A helical minibinder against a sensor histidine kinase

The starting design was a 94-residue minibinder that laid two helices across a largely helical face of a sensor histidine kinase from Alphaproteobacteria, represented here by what may be a single domain.

Target sequence: MISLTARANEAFGEASRDLLGRISALGRAHEFVRPHSEKSQPEGKEVTLATLLATIFETYPAFSERRIAISGPDIAVESRAATPVALVFHELATNAMKYGALSNPEGRISLDLSTEDEMVRFRWREHGAHIDKASEPQTGFGSRLIELAVKQQLGGNYERTWHDDGVELVMDVRKSRLQEPS

Starting design: HNPLIDALMNKLDYLIYRLEVLAAMVQEVMARINDYSPEELREIQREFIEEYMRLAEEYAEYDELYFDERYRDRIRRAARDGGPGGRRAAAAAR

In silico complex, binder last:
């Protein structure tokens, strides 16, 4: 039987590692925002969604194991996209590791990008999750961050759908919020 | 050279510094976790999460201001470098 103190220490440790990961993710995104002046500048001049997403996911073992697959057209993006995209996908990946597809060795994620007119659609689809792990949808701090990033910073909308084998989140954003207005 | 753009970037850099300080505080409490009761840890956790959210929200706000001012600055520069079309761009930027 685990003592109440040991249980509290484990819960605090998990929350603290999550918070440190969020701080790190925002710090890395900020480097795309800063003008070029430091040795840690990104290589190349063009930032694309593929490059940005790879930077976000490269800290997750599942990505190097090819359990997070990104597909669809690659789009050039301005540095203004870095922070909100990082907030959304860091939260999605963290939740997948703790409660979703990535908590199982066989689980996988597809992130499908598509464009139509002036909109970009991000479809995050988890497979191989056990839905009964959480009796209710996750709400709270992570949901506030996704709301901030999608609705305030990207000016978009999103919808979450629960399937038998995993969650799906579809986010729609105007190209003009990811790219410089023409 | 736009001093407002510089000031907004300095603010964003400061917010990142504040987040790094928070990370150090988180790590310090983790290193001394046995010095705290379960109730103290729950309260500290709530305070850390609230501080992070406040800093992230402030970052989002200044991030928007920074990019808005960069856009306006680009429009103003185009107006100074151009002829009649440049004057129209400057008027639109106001």
């Amino acid at each position: 039987m685990i003592s109440l103190t040991a249980r509290a220490n484990e819960a605090f440790g998990e929350a603290s590692r999550d918070l440190l990961g969020r701080i790190s993710a925002l710090g890395r995104a900020h480097e795309f925002v800063r003008p070029h002046s430091e040795k840690s500048q990104p290589e190349g001049k063009e930032v694309t969604l593929a490059t940005l997403l790879a930077t976000i996911f490269e800290t997750y073992p599942a990505f190097s194991e090819r359990r997070i697959a990104i597909s669809g057209p690659d789009i050039a993006v301005e540095s203004r996209a870095a922070t909100p995209v990082a907030l959304v996908f860091h939260e999605l990946a963290t939740n997948a590791m703790k409660y979703g597809a990535l908590s199982n060795p066989e689980g996988r994620i597809s992130l499908d990008l598509s464009t139509e007119d002036e909109m970009v659609r991000f479809r995050w689809r988890e497979h191989g999750a056990h839905i009964d792990k959480a009796s209710e949808p996750q709400t709270g701090f992570g949901s506030r961050l996704i709301e901030l990033a999608v609705k305030q910073q990207l000016g978009g909308n999103y919808e979450r759908t629960w399937h038998d084998d995993g969650v799906e989140l579809v986010m729609d954003v105007r190209k003009s919020r990811l790219q410089e207005p023409s | 050279h736009n001093p407002l753009i510089d000031a907004l970037m300095n603010k964003l850099d400061y917010l990142i510094y504040r987040l790094e300080v928070l990370a150090a505080m988180v790590q310090e409490v983790m290193a001394r976790i046995n010095d705290y009761s379960p109730e103290e840890l729950r309260e500290i956790q709530r305070e850390f999460i609230e501080e992070y959210m406040r800093l992230a929200e402030e970052y989002a706000e200044y991030d928007e201001l920074y990019f808005d001012e960069r856009y306006r600055d680009r429009i103003r520069r185009a107006a100074r470098d151009g002829g009649p079309g440049g004057r129209r761009a400057a008027a639109a930027a106001r």

The first binder helix ran along the target from Arg34 to Asn9. The second ran back from the target's Ala8 and Phe12, past Phe141, Leu145 and Leu148, to Arg80 and Glu180. Both helices met the target mainly through hydrophobic side chains. All structures and binding outcomes described here were computed, and none was measured. Each step swapped one or more binder residues in the best design so far and was ranked against that design.

The first step, Gln27Arg, left the ranking unchanged. Glutamine and arginine both rested against the target's Leu20, presumably through their nonpolar stems, so the charged tip brought no evident benefit. The starting design was kept.

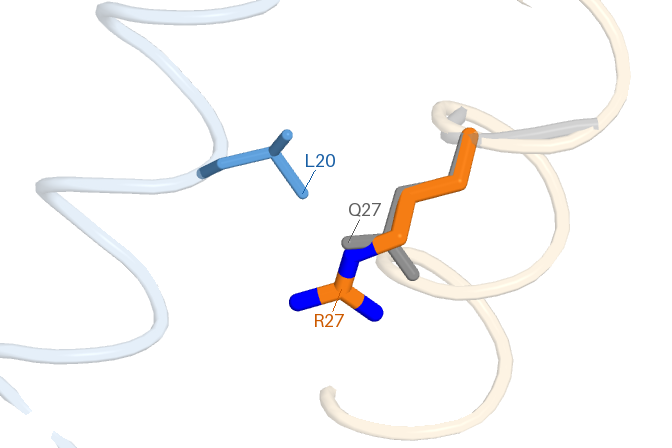
Gln27Arg beside the target's Leu20, with the old side chain gray, the new one orange and target residues blue, as in all close-ups. Dashes in these pictures mark polar contacts in a single prediction; the text counts only contacts that most of the models share.

The second step combined Pro38Ala, Ala56Glu, Glu57Ala and Tyr66His, and ranked lower. Ala38 only grazed the target's Ala8, where proline had sat firmly, and His66 lost the tyrosine's contact with target Val33. Glu56 brushed target Leu26 instead of Leu148, while Ala57 gave up light contacts with target Arg144 and Leu148. The binder also moved, drawing its Tyr52 off target Phe141 and Leu145. No single swap could be blamed, and all were discarded.

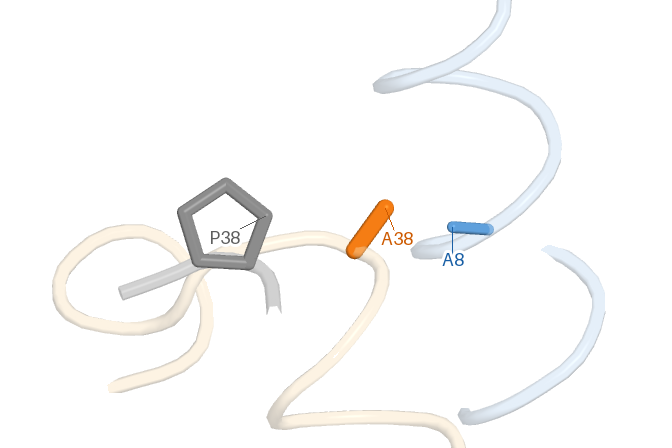
Pro38Ala near the target's Ala8, with the old binder laid onto the new pose.

With Tyr71Arg, the design ranked higher and became the best so far. The tyrosine had made no lasting contact, whereas the arginine just reached the target's Glu180. A positive charge probably suited this acidic loop residue, although the contact was faint.

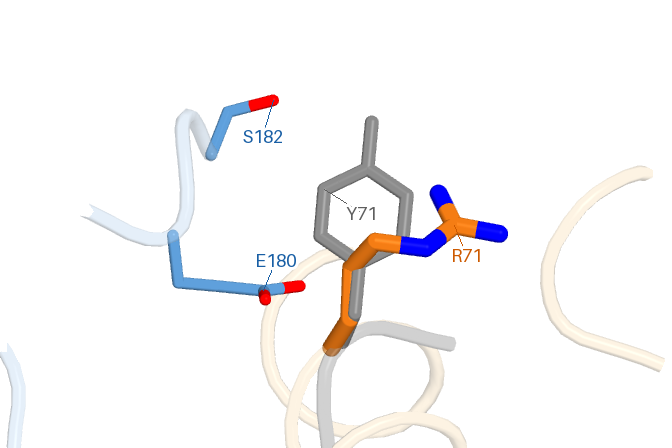
Tyr71Arg with the target's Glu180 and Ser182.

Phe67His, built on that design, ranked about level. Histidine kept the phenylalanine's contacts with the target's Val33 and Arg80, reached Ser182 and formed a hydrogen bond to Ser79. Nearby, binder Arg71 gained a salt bridge to target Glu180. This partly polar site appeared to accept either ring, and phenylalanine stayed.

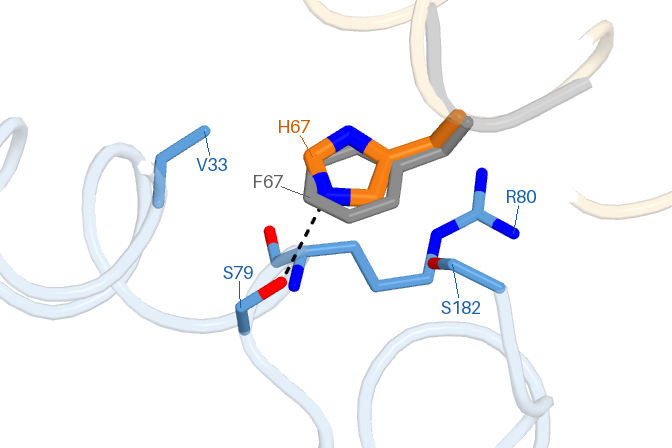
Phe67His among the target's Val33, Ser79, Arg80 and Ser182.

The next step brought together Val29Leu, Ile33Leu, Phe48Arg and Glu64Val, and ranked far lower. The variant could not be placed reliably on the target. Binder Val29, Ile33 and Phe48 had all enclosed the target's Phe12, while Glu64 had only skimmed target Arg80. Reshaping that hydrophobic cluster and putting a charge into it may have been the cause, but the swaps were not separated. None was kept.

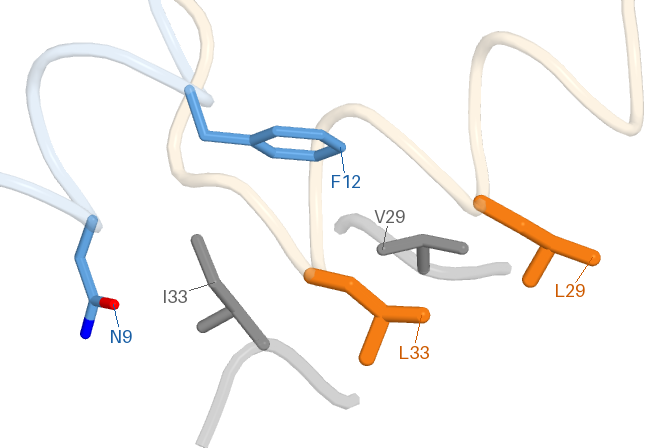
Ile33Leu and Val29Leu near the target's Asn9 and Phe12, with the variant laid onto the earlier design's pose.

Leu12Ile ranked lower and was dropped. Leucine had lightly touched the target's His30 and Val33, and isoleucine reached only His30. Binder Tyr66 and Phe67 also came away from Val33, and binder Tyr59 lost its close fit against His30, although new contacts formed elsewhere. Isoleucine branches next to the backbone, which may have disturbed how the helices fitted together here.

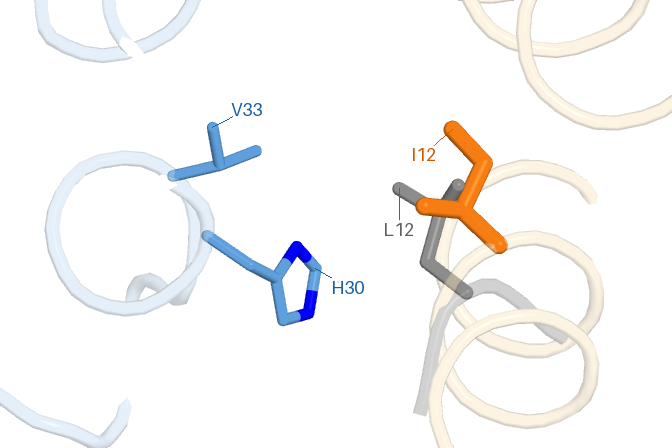
Leu12Ile beside the target's His30 and Val33.

A step combining Ala23Pro, Ile49Val, Phe67Met and Arg71Tyr ranked far lower and was rejected. No dependable complex emerged. Previously, binder Ala23 had lain against the target's Ile23, Ile49 against Phe141, and Phe67 against Val33, Ser79 and Arg80. A proline in mid-helix breaks backbone hydrogen bonding and was a plausible culprit, but the step also removed an aromatic ring and undid the earlier gain at position 71.

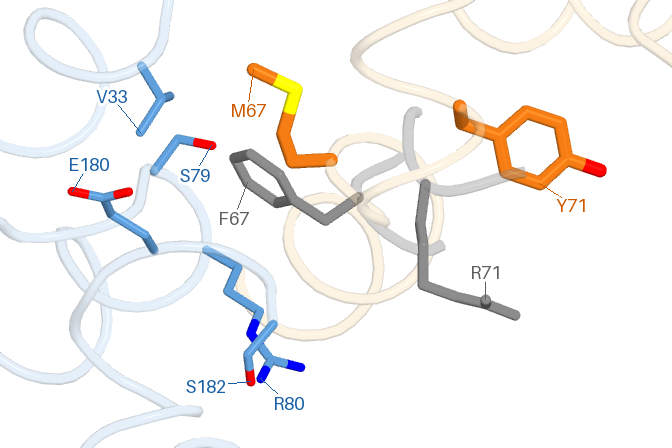
Phe67Met and Arg71Tyr with the target's Val33, Ser79, Arg80, Glu180 and Ser182.

Arg18Gln produced a design that ranked higher, and it joined Arg71 in the best design so far. Neither arginine nor glutamine made steady contact with the target, so the interface did not explain the gain.

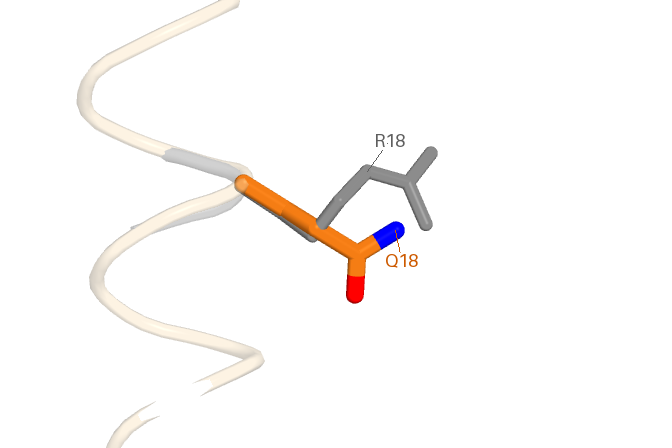
Arg18Gln, with no target residue close enough to be drawn.

After Tyr59Asn, the design ranked far lower. The tyrosine had nestled among the target's Leu26, His30 and Thr83 and hydrogen-bonded to His30. In the variant the binder moved so much that Asn59 lay against target Phe12, and binder Met9 left target Val33 and Arg34. The short amide apparently could not replace a ring that both filled space and supplied a polar partner, so tyrosine was retained.

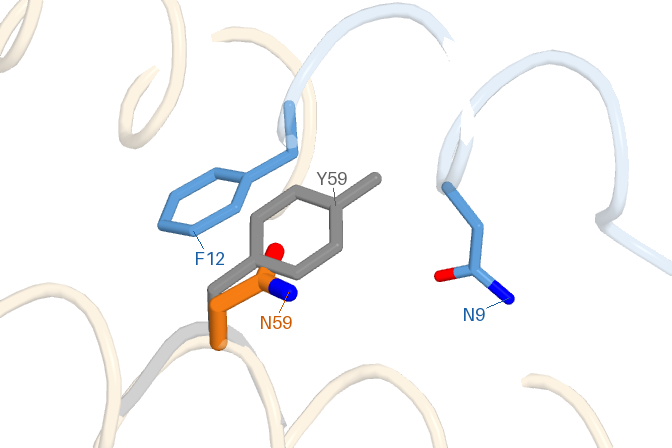
Tyr59Asn with the target's Asn9 and Phe12, the old binder laid onto the new pose.

Tyr52Ile ranked far lower and was not adopted. Tyrosine had spanned the target's Leu19, Arg22, Ile23, Phe141 and Leu145, whereas isoleucine fell short of Arg22 and Leu145. Farther away, the salt bridge from binder Arg74 to target Glu180 disappeared. Hydrophobic character alone seemed insufficient in this broad pocket without the reach of the ring.

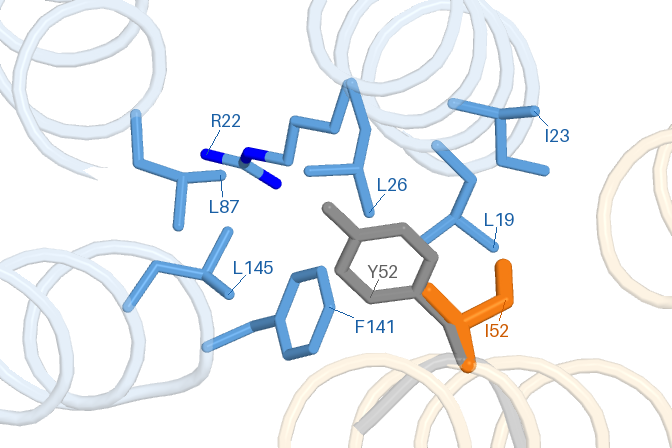
Tyr52Ile among target residues including Leu19, Arg22, Ile23, Phe141 and Leu145.

Ile16Thr made no real difference to the ranking. The smaller, more polar threonine leaned on the target's His30 as isoleucine had, suggesting that this contact did not require a fully hydrophobic side chain. Isoleucine remained in place.

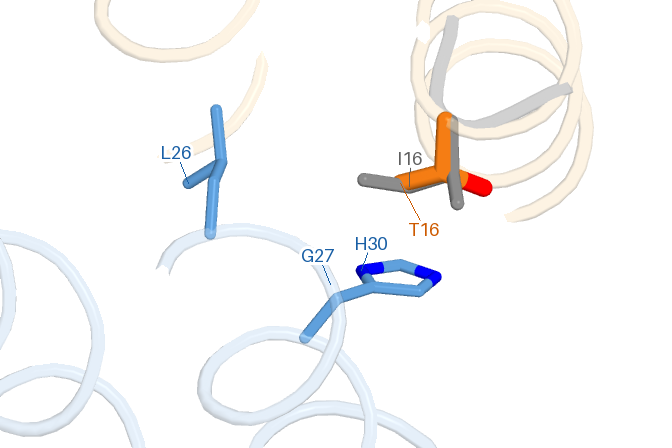
Ile16Thr near the target's Leu26, Gly27 and His30.

With Tyr52Ala, the design ranked far lower, and the swap was set aside. The binder no longer had a credible position on the target. A methyl group could fill little of the space between the target's Leu19, Arg22, Ile23, Phe141 and Leu145. Together with the isoleucine result, this pointed to Tyr52 as an anchor whose size mattered.

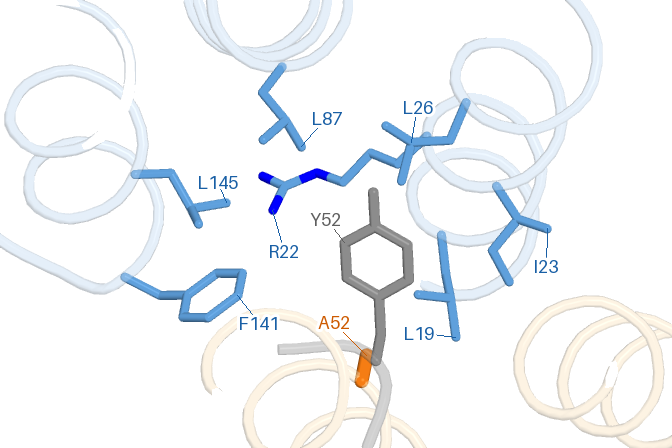
Tyr52Ala with the target's Leu19, Arg22, Ile23, Phe141 and Leu145 among the residues drawn.

The combination of Leu41Ile, Gln45Met, Arg70Ile and Arg77Leu ranked about the same. Ile41 stayed on the target's Phe12 but exchanged Asn9 for Ala8, and Met45 added target Ser16 to the glutamine's contacts with Phe12 and Ala15. Neither Ile70 nor Leu77 engaged the target steadily. Meanwhile binder Ile44 and Phe48 left Phe12, and binder Asn34 lost its hydrogen bond to Asn9. Gains and losses may have cancelled, and the swaps were not carried forward.

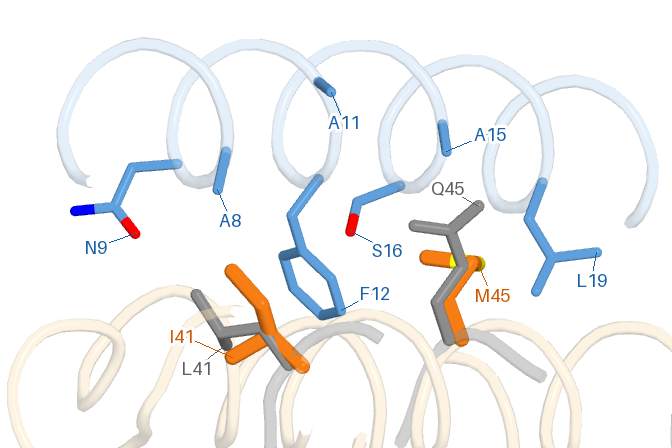
Gln45Met and Leu41Ile beside target residues including Ala8, Asn9, Phe12, Ala15 and Ser16.

Ile49Val on its own left the ranking where it was. Valine, one carbon smaller, still met the target's Phe141. The swap was not kept, but its tolerance here made it an unlikely sole cause of the earlier fall in the combination containing Ala23Pro.

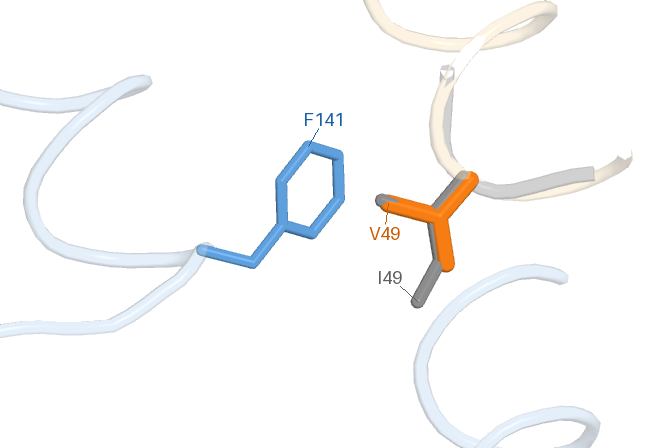
Ile49Val against the target's Phe141.

Together, Ile16Leu, Gln27Arg, Ala60Ile and Glu64Thr ranked higher, and all four entered the best design so far. Leu16 reached the target's Gly27 as well as His30, and Arg27 stayed on target Leu20. Ile60 kept the alanine's contacts with target Leu148 and Gln153 and extended to Leu87, while Thr64 brushed Gln153, which the glutamate had not steadily reached. Binder Ala56 settled against target Leu145, and binder Asp63 gained a hydrogen bond to target Thr83. Better filling of the hydrophobic patch near position 60 was a reasonable explanation, but only Gln27Arg had been tried alone, without effect.

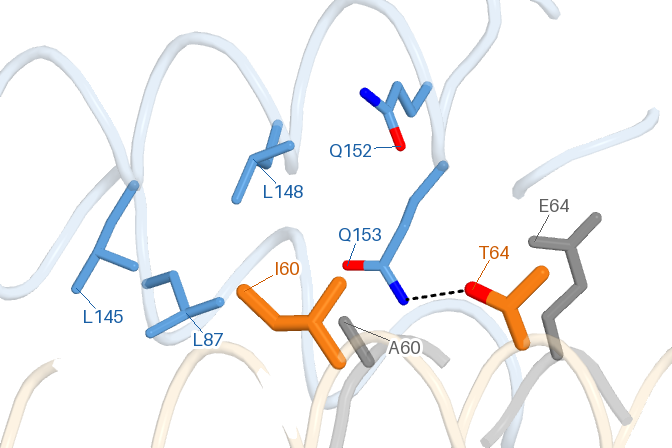
Ala60Ile and Glu64Thr with the target's Leu87, Leu145, Leu148, Gln152 and Gln153.

A variant with Leu12Lys, Phe48Tyr, Glu57Asn and Tyr59Arg ranked far lower and was abandoned. Lys12 pressed more closely on the target's His30 than leucine had, but Tyr48 only grazed target Phe12, where phenylalanine had fitted snugly. Asn57 lost the glutamate's salt bridge to target Arg144. Arg59 hydrogen-bonded to target His30 and Thr83 but no longer covered Leu26. The fall was consistent with a need for the ring at position 59, though any of these swaps could have contributed.

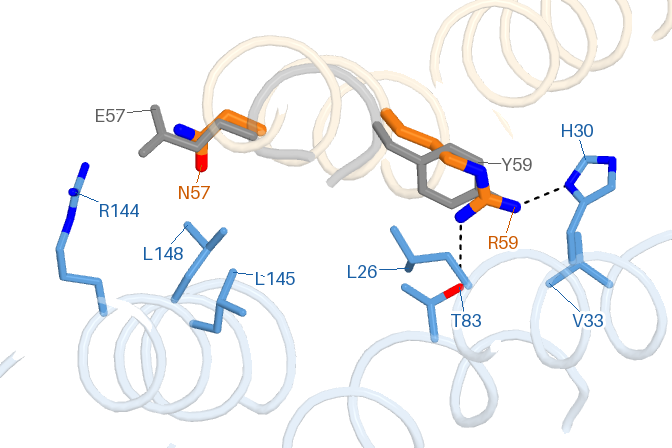
Tyr59Arg and Glu57Asn with target residues including Leu26, His30, Thr83, Arg144 and Leu148.

Arg70Met ranked no higher or lower. Both long side chains lay against the target's Ser182, so the charge appeared dispensable at this edge of the interface. Arginine was kept.

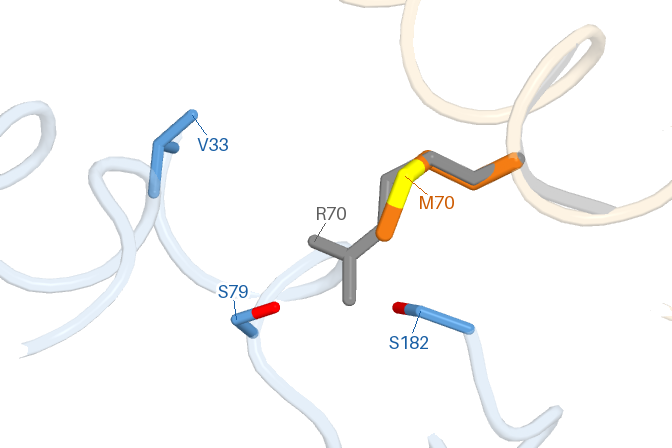
Arg70Met near the target's Val33, Ser79 and Ser182.

The best design overall carried Ile16Leu, Arg18Gln, Gln27Arg, Ala60Ile, Glu64Thr and Tyr71Arg. It ranked far higher than the start, and its interface was predicted with confidence.

Final design: HNPLIDALMNKLDYLLYQLEVLAAMVREVMARINDYSPEELREIQREFIEEYMRLAEEYIEYDTLYFDERRRDRIRRAARDGGPGGRRAAAAAR

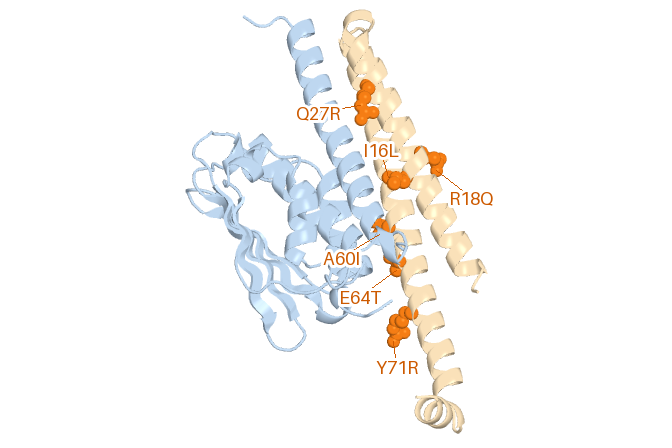
The whole final complex, with the target pale blue, the binder pale orange and the side chains that differ from the start as orange spheres.

The predictions favored, above all, two tyrosines on the binder's second helix. Tyr52 filled the pocket between the target's Leu19, Arg22, Ile23, Phe141 and Leu145, and Tyr59 covered target Leu26 while hydrogen-bonding to His30. They also favored leucine over isoleucine at binder position 12, glutamine over arginine at 18, and arginine at 71, which ultimately joined Arg74 in salt bridges to target Glu180. Less certainly, because the evidence came from combined swaps, they favored an intact hydrophobic cluster of binder Val29, Ile33 and Phe48 around target Phe12, a larger aliphatic residue at 60 facing target Leu87 and Leu148, and an acid at 57 opposite target Arg144. Binder positions 16, 27, 49, 67 and 70 tolerated the single swaps tried. The clearest change to avoid was shrinking either tyrosine, while a proline within the first helix and a charge in the cluster around target Phe12 remained likely, though unproven, hazards.